# Point mutations in a minibinder against a Nitrospirota cyclic nucleotide-binding protein

The target is a cyclic nucleotide-binding domain-containing protein from a Nitrospirota bacterium.

Target sequence: MNLEEGKLSKIELLESAPHFSFLNFGDKNVLVVYMTIEEFPPGDLLIHEGESQDKTHFIFEGKAEVVKASAEGERVPIAKVGRGDIVGEAALQPNLIQSTVVIRALEKTKTLCLPRDAFEEMMVSAPKTAFKLLFDVIRLLRRRLNETSNKFADQVGDIIADDSQQDEQ

Starting binder sequence: MSAKEKLMELAQEILRELSYMVSPVISSGNVDEEQIKELERAAKKYEKLMQLVDGDDDEEELEEILEEFEEEQ

Co-folded model of the target and the binder:
Amino acid sequence: MNLEEGKLSKIELLESAPHFSFLNFGDKNVLVVYMTIEEFPPGDLLIHEGESQDKTHFIFEGKAEVVKASAEGERVPIAKVGRGDIVGEAALQPNLIQSTVVIRALEKTKTLCLPRDAFEEMMVSAPKTAFKLLFDVIRLLRRRLNETSNKFADQVGDIIADDSQQDEQ
Amino acid sequence: MSAKEKLMELAQEILRELSYMVSPVISSGNVDEEQIKELERAAKKYEKLMQLVDGDDDEEELEEILEEFEEEQ
């Protein structure tokens, strides 16, 4: 019912989303059966610390922050995620693991959600689509790691350029 | 265990390695060259897996390739 109220159906969101570049239209029609649309008002948690990660969120709209609790209970924001990012990807691996961070919406945030149980069913019913989804997930994680690496390299490069010119390696 | 089950386990293991590496990097704020090398190795394994899935593979061929990946670990 709620998915049918607006102009944007799940399949339209899947097609417009940047996450699924290796899935063709047929794959997306399979994948969409296993997903739900989730909305998180500002301040709501996409992921709770200490809970088993049993859902993967592909963020289409909005922005959230990754928060790690210190030993003193102080919450420290350590990263931001938004459109095109994935959180909760640990739900796609064999063992349930608990989150060591909180992910909190900074503004109204919308996701396509893939529950762990639904992914397990998809692995049996549509294994090629499941493999293609894992390819996209791995690509997204590599991109996120590369973006973090590039930010670190840029900061180090600025410091080195101020002190001396870096020689040819 | 069937070739399909082995392939899925390998894909999920690669995902697990990547998820672990991404999580500590975000938390630490530092990039470790060894972690990057492990990410590149995992991505290479995954690329081979995707070629097999798209390549219209037989279970026997999948089993041979999966055995190669297990020995590389």

Every structure and binding outcome described here is a computational prediction rather than a measurement.

1. With Leu7→Lys and Gln12→Leu, the binder is predicted to grip the target less well than the starting design. Both positions lie on the binder's first helix, where Leu7 rests against target Phe131, and Gln12 hydrogen-bonds to the backbone of target Leu92 while leaning on Gln93 and Pro94. The mutant cannot be placed reliably on the target. Lysine brings a charge to an aromatic contact and leucine cannot make the hydrogen bond, so either could be responsible.

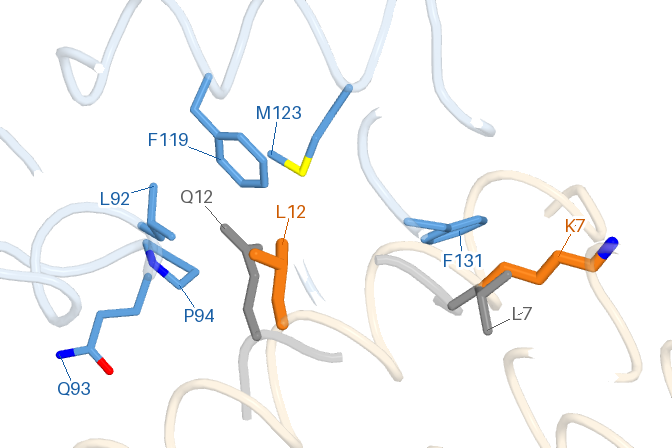
Gln12→Leu and Leu7→Lys near target Leu92, Gln93, Pro94 and Phe131, with old side chains in gray, new ones in orange and target residues in blue. These views use one predicted model apiece and draw its polar contacts as dashes; some don't hold up in repeat predictions, and the text doesn't count them.

2. The Ile26→Asp mutant is predicted to bind more loosely than the starting design. Ile26 sits in the loop after the binder's first helix and has no consistent contact with the target, yet with aspartate there the binding mode becomes uncertain. No lost contact accounts for this, and we keep the starting design.

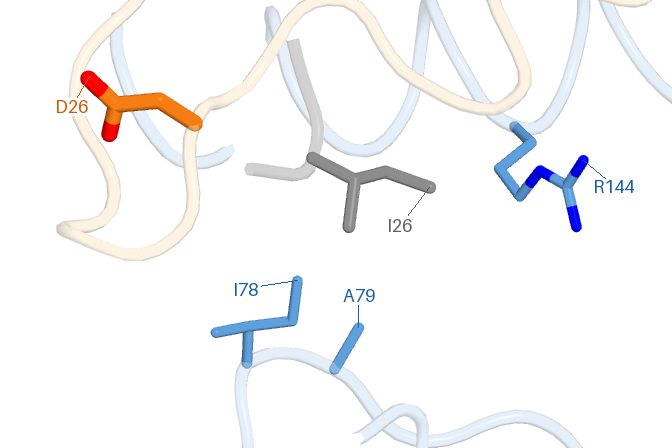
Ile26→Asp, overlaid on the earlier design's pose, near target Ile78, Ala79 and Arg144.

3. If Met8→Phe and Ile26→Glu are made, the binder is expected to bind the target better. Met8, on the first helix, lies against target Met123, Phe131 and Leu134. Phenylalanine keeps those partners and also reaches Pro127 and Ala130, as though its flat ring fills this hydrophobic pocket more completely. Glu26 only grazes target Thr100, and the neighboring binder Val25 picks up target Lys68. The ring is the more obvious explanation, but the mutations come together and we cannot divide the credit. Both are carried forward in what is now the best design so far.

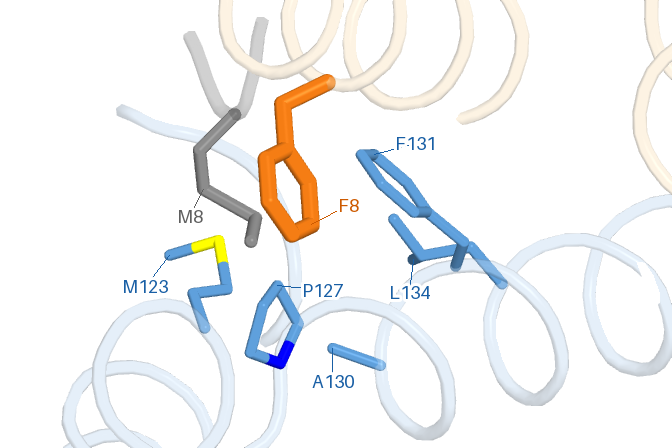
Met8→Phe among target Met123, Pro127, Ala130, Phe131 and Leu134.

4. Under Lys48→Arg and Asp56→Lys, the modelled interface becomes weaker than that of the best design so far. Lys48, on the binder's second helix, brushes target Asp163, and Asp56, in the following loop, brushes target Lys128. Neither replacement holds a steady contact. Binder Ile36 gains target Ser149, but binder Leu18, Pro24 and Val25 let go of target Arg142, Ile78 and Lys68, respectively. Reversing a charge near Lys128 may be unfavorable, though its effect is not separated from that of Arg48. We drop both.

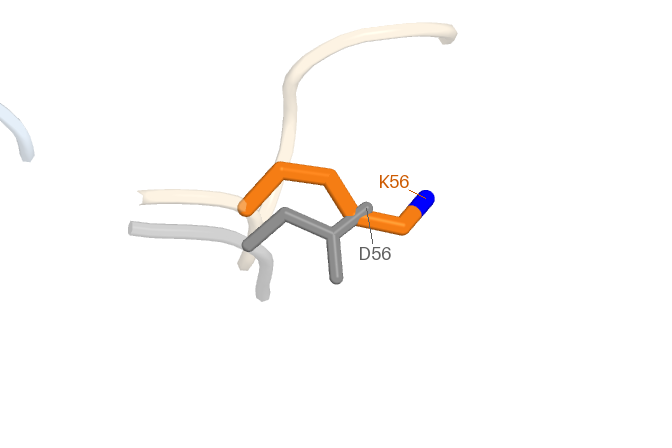
Asp56→Lys, with the old binder overlaid on the new pose and no target residue close enough to draw.

5. Under Gln73→Arg, predicted affinity for the target goes down. Gln73 is the binder's last residue and has no regular partner on the target, and the arginine mutant has no well-defined placement. The contacts offer no explanation, and glutamine stays.

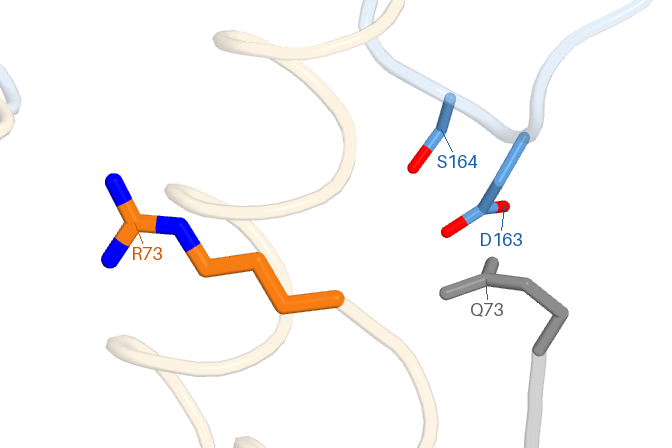
Gln73→Arg, overlaid on the earlier design's pose, near target Asp163 and Ser164.

6. With Ala11→Arg, the binder is predicted to grip the target far less well. Ala11 lies on the binding face of the first helix, against target Leu134, and the mutant no longer settles into a convincing complex. This part of the target is hydrophobic, so the likely problem is burying a charged guanidinium group with nothing to pair with. The mutation is discarded.

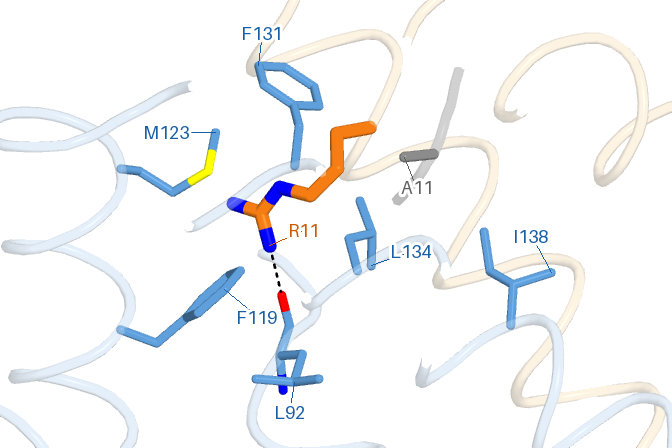
Ala11→Arg beside target Leu92, Phe119, Met123, Phe131, Leu134 and Ile138.

7. The Asp54→Asn mutant is computed to be a looser binder than the best design so far. In the loop after the binder's second helix, aspartate and asparagine both make only glancing contact with target Lys128. Since their shapes are nearly the same, the loss may reflect a weaker electrostatic pull toward that lysine. We keep the aspartate.

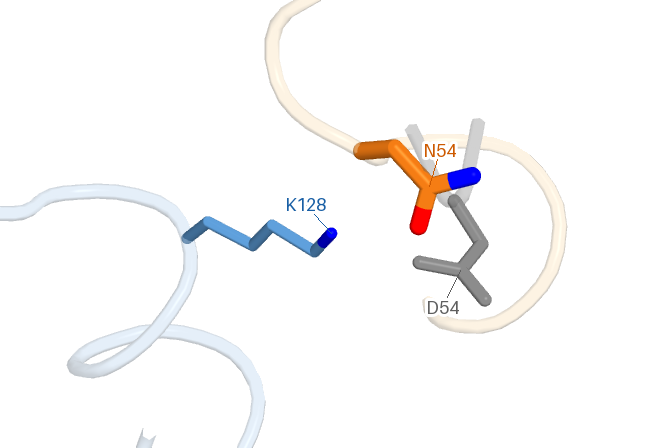
Asp54→Asn near target Lys128, with the old binder overlaid on the new pose.

8. If Lys37→Tyr is made, the binder is expected to bind the target worse. Lys37, on the second helix, has no persistent target contact, and with tyrosine the binder's position becomes doubtful. The target's acidic C-terminal stretch is nearby, so the positive charge might help at a distance, but no direct contact supports that. Lysine stays.

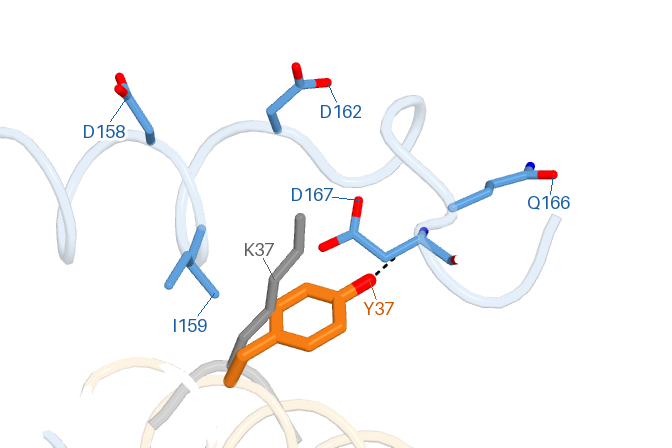
Lys37→Tyr near target Asp158, Ile159, Asp162, Gln166 and Asp167.

9. Under Glu13→Asn, the modelled interface becomes stronger. Position 13 is on the binder's first helix, but neither side chain engages the target. The binder shifts its pose, and its Pro24 and Val25 lose their contacts with target Ile78 and Lys68. The contacts do not explain the gain, which may be an indirect effect of removing a negative charge. Asn13 joins Phe8 and Glu26 in the best design so far.

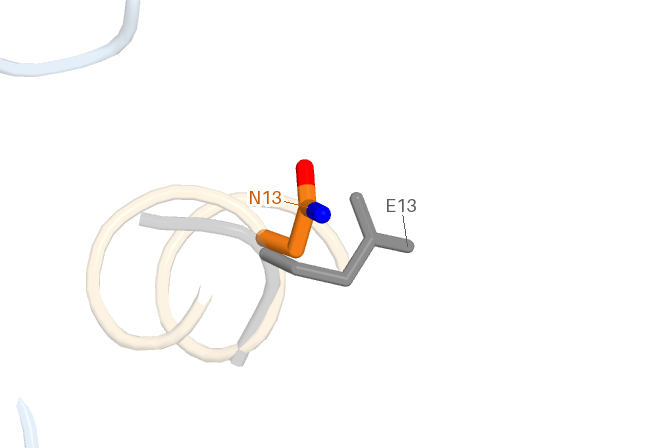
Glu13→Asn, with no target residue close enough to draw.

10. Under Phe8→Ile, predicted affinity drops sharply. Binder Phe8 spans target Met123, Pro127, Ala130, Phe131 and Leu134, whereas the isoleucine mutant has no trustworthy bound arrangement. Being hydrophobic is apparently not enough here. Isoleucine is shorter and branches next to the backbone, so it probably cannot reach into the pocket as methionine and phenylalanine do. Phe8 stays.

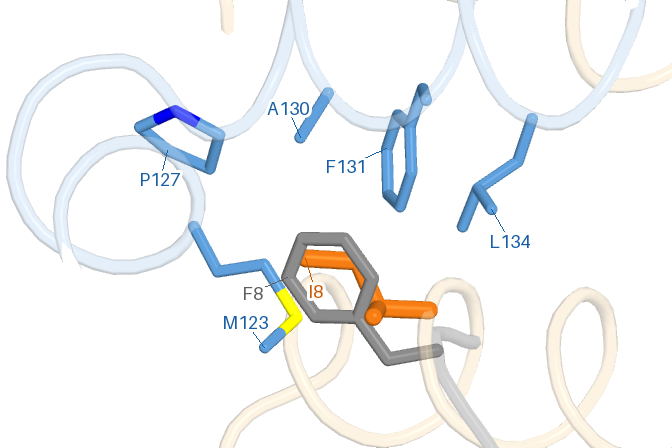
Phe8→Ile among target Met123, Pro127, Ala130, Phe131 and Leu134.

11. With Glu40→Ile, the binder is predicted to grip the target less well. Glu40, on the second helix, forms a salt bridge with target Arg142, which isoleucine only skims. Binder Pro24 and Val25 regain target Ile78 and Lys68, and binder Glu33 meets target Phe152, but these additions do not seem to make up for the lost ion pair. We keep the glutamate.

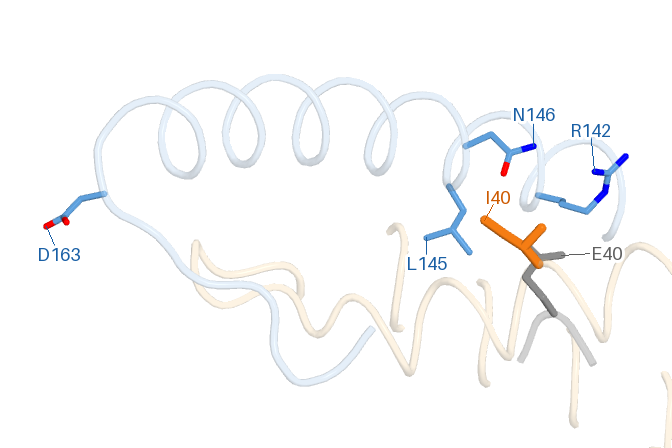
Glu40→Ile near target Arg142, Leu145, Asn146 and Asp163.

12. The Val22→Tyr mutant is predicted to bind much more loosely than the best design so far. Val22, at the end of the binder's first helix, sits against target Arg144 and Leu145. Tyrosine keeps both contacts and even adds a hydrogen bond to Arg144, so the contacts alone do not explain the loss. Perhaps the large ring is awkward to accommodate where a compact valine fits easily. The mutation is not kept.

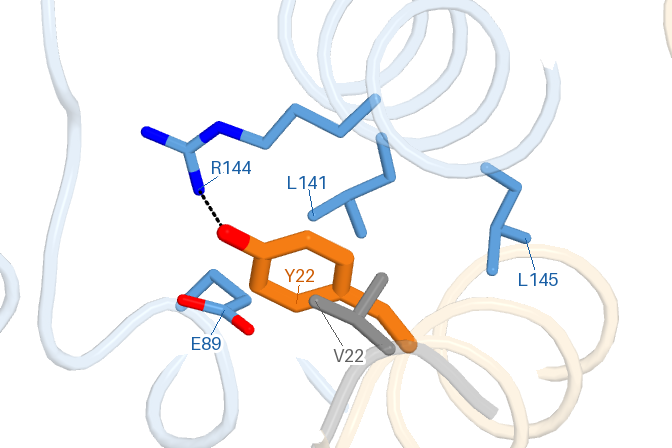
Val22→Tyr beside target Glu89, Leu141, Arg144 and Leu145.

13. If Ser27→Leu is made, the binder is expected to bind the target far worse. Ser27 is in the loop between the binder's first two helices, with no lasting target contact, and the leucine mutant cannot be positioned with any certainty. The loop may need a small polar residue to take its shape, but that is conjecture. Serine stays.

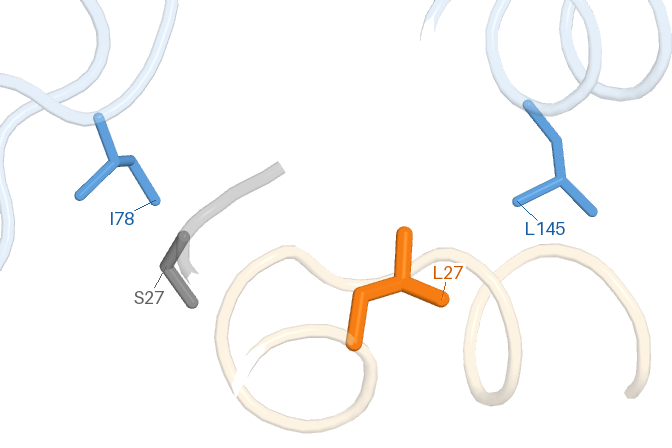
Ser27→Leu, overlaid on the earlier design's pose, near target Ile78 and Leu145.

14. Under Phe8→Trp, the modelled interface becomes much weaker. The snug seat of binder Phe8 between target Met123, Pro127, Ala130, Phe131 and Leu134 gives way to an ill-defined complex. Tryptophan's double ring is probably too large. Taken with the isoleucine mutant, this suggests a pocket that is selective for both size and shape, and we keep phenylalanine.

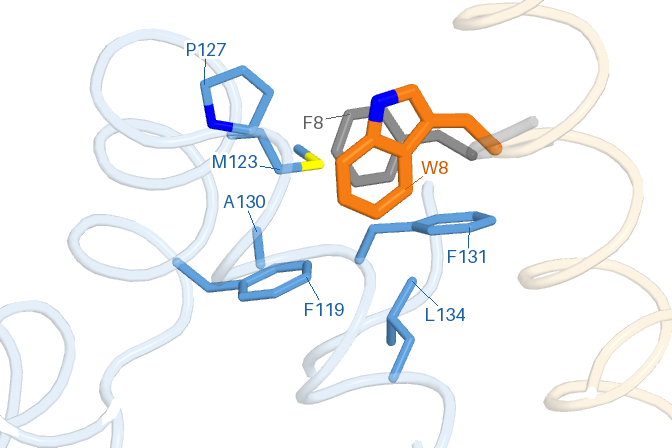
Phe8→Trp among target Phe119, Met123, Pro127, Ala130, Phe131 and Leu134.

15. Under Glu26→Tyr and Glu40→Tyr, predicted affinity falls steeply. Binder Glu26 has no steady partner at this stage, while Glu40 makes the salt bridge to target Arg142. The double mutant yields no dependable binding mode. Losing that bridge fits the result with isoleucine at position 40, but we cannot tell how much the tyrosine in the loop contributes. Both glutamates stay.

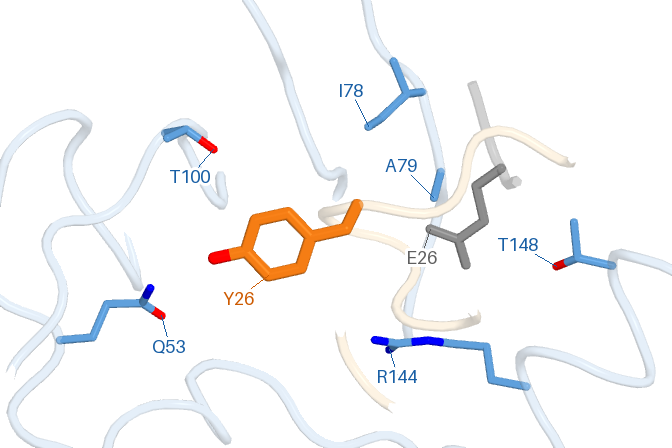
Glu26→Tyr, overlaid on the earlier design's pose, near target Gln53, Ile78, Thr100, Arg144 and Thr148.

16. With Leu7→Val, the binder is predicted to grip the target far less well. Binder Leu7 lies against the ring of target Phe131, and with valine the complex is poorly determined. Valine is still hydrophobic, but it is a carbon shorter and less comfortable in a helix, so it may fall short of the ring or unsettle the first helix. Leucine stays.

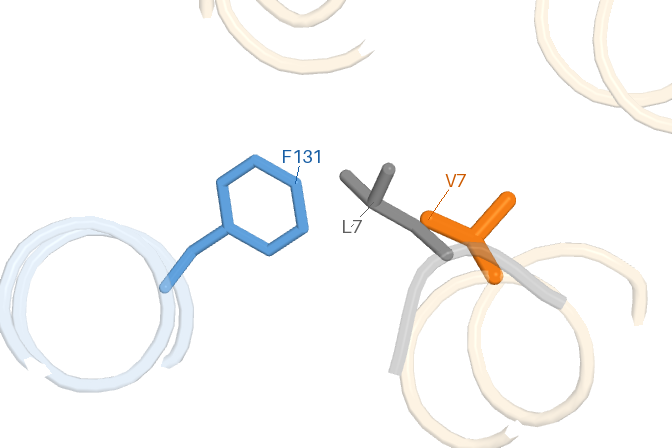
Leu7→Val next to target Phe131.

17. The mutant carrying Phe8→Asn and Ser19→Lys is computed to bind much more loosely than the best design so far. On the binder's first helix, Phe8 fills the pocket around target Met123 and Phe131, and Ser19 hydrogen-bonds to target Glu89. No credible placement emerges for the mutant. A small polar asparagine suits that pocket poorly and could be enough to explain the loss. Lysine could in principle pair with Glu89, but its own effect is hidden here. We keep neither.

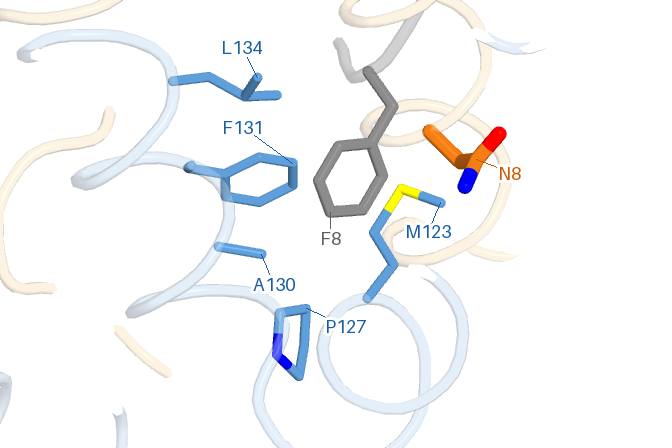
Phe8→Asn, overlaid on the earlier design's pose, among target Met123, Pro127, Ala130, Phe131 and Leu134.

18. If Ala11→Leu is made, the binder is expected to bind the target better. Where alanine touches only target Leu134, leucine reaches Phe131, Leu134, Phe135 and Ile138. There appears to be spare hydrophobic space here, which supports the idea that arginine's trouble is mainly its charge. The pose shifts as well. Binder Pro24 regains target Ile78, Glu33 forms a salt bridge with target Arg142, and Glu47 meets target Phe22. In exchange, binder Ala43 leaves Arg142, and binder Tyr46 loses both its hydrogen bond to the Phe131 backbone and its contact with Phe135. Leu11 is carried forward.

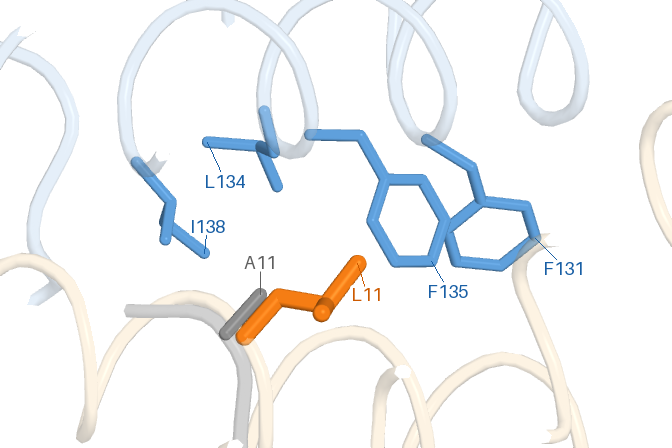
Ala11→Leu against target Phe131, Leu134, Phe135 and Ile138.

This last mutant is the best design overall, combining Met8→Phe, Ala11→Leu, Glu13→Asn and Ile26→Glu. It is predicted to bind far better than the starting design, and its interface is modelled with confidence.

Final binder sequence: MSAKEKLFELLQNILRELSYMVSPVESSGNVDEEQIKELERAAKKYEKLMQLVDGDDDEEELEEILEEFEEEQ

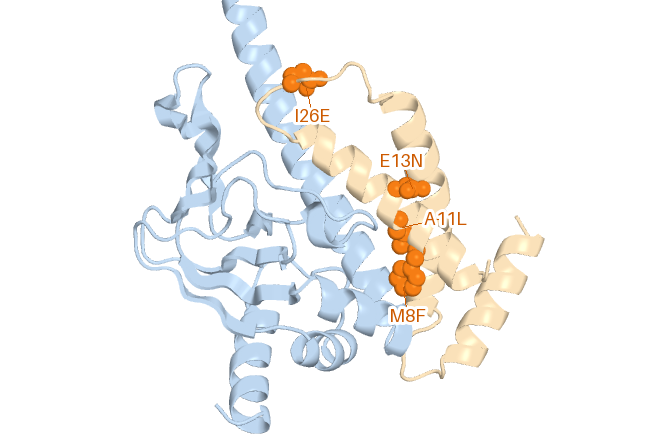
The final complex, with the target in pale blue, the binder in pale orange and the side chains that differ from the start as orange spheres.

The predictions favor a binder that lays a hydrophobic helical face along the target surface running from Met123 and Pro127, through Phe131, Leu134 and Ile138, to Leu145. They prefer leucine at binder position 7 against Phe131, phenylalanine at 8 in the pocket beside Met123, and leucine at 11 between Phe131 and Ile138. Binder Ile14, Leu15, Leu18, Met21 and a compact Val22 continue this face, while Met50, Leu62 and Leu66 from the other helices help cover Phe131. Of these further positions, only 22 is tested by mutation.

Around that core, the models favor polar partners matched to the target. Binder Glu40, joined by Glu33 in the final design, pairs with target Arg142, and aspartate is preferred to asparagine at binder position 54, near target Lys128. Binder Gln12 and Ser19 hydrogen-bond to the target's Leu92 backbone and Glu89, although neither is mutated alone. Asn13 is favored for reasons the contacts do not reveal, and Glu26 is carried along without a separate test.

The predictions argue against charge in the hydrophobic core, isoleucine or tryptophan at binder position 8, valine at 7, tyrosine at 22, and giving up the acid at 40. They also caution against treating residues without steady contacts as free to change, since single mutations at binder positions 26, 27, 37 and 73 each lower predicted binding.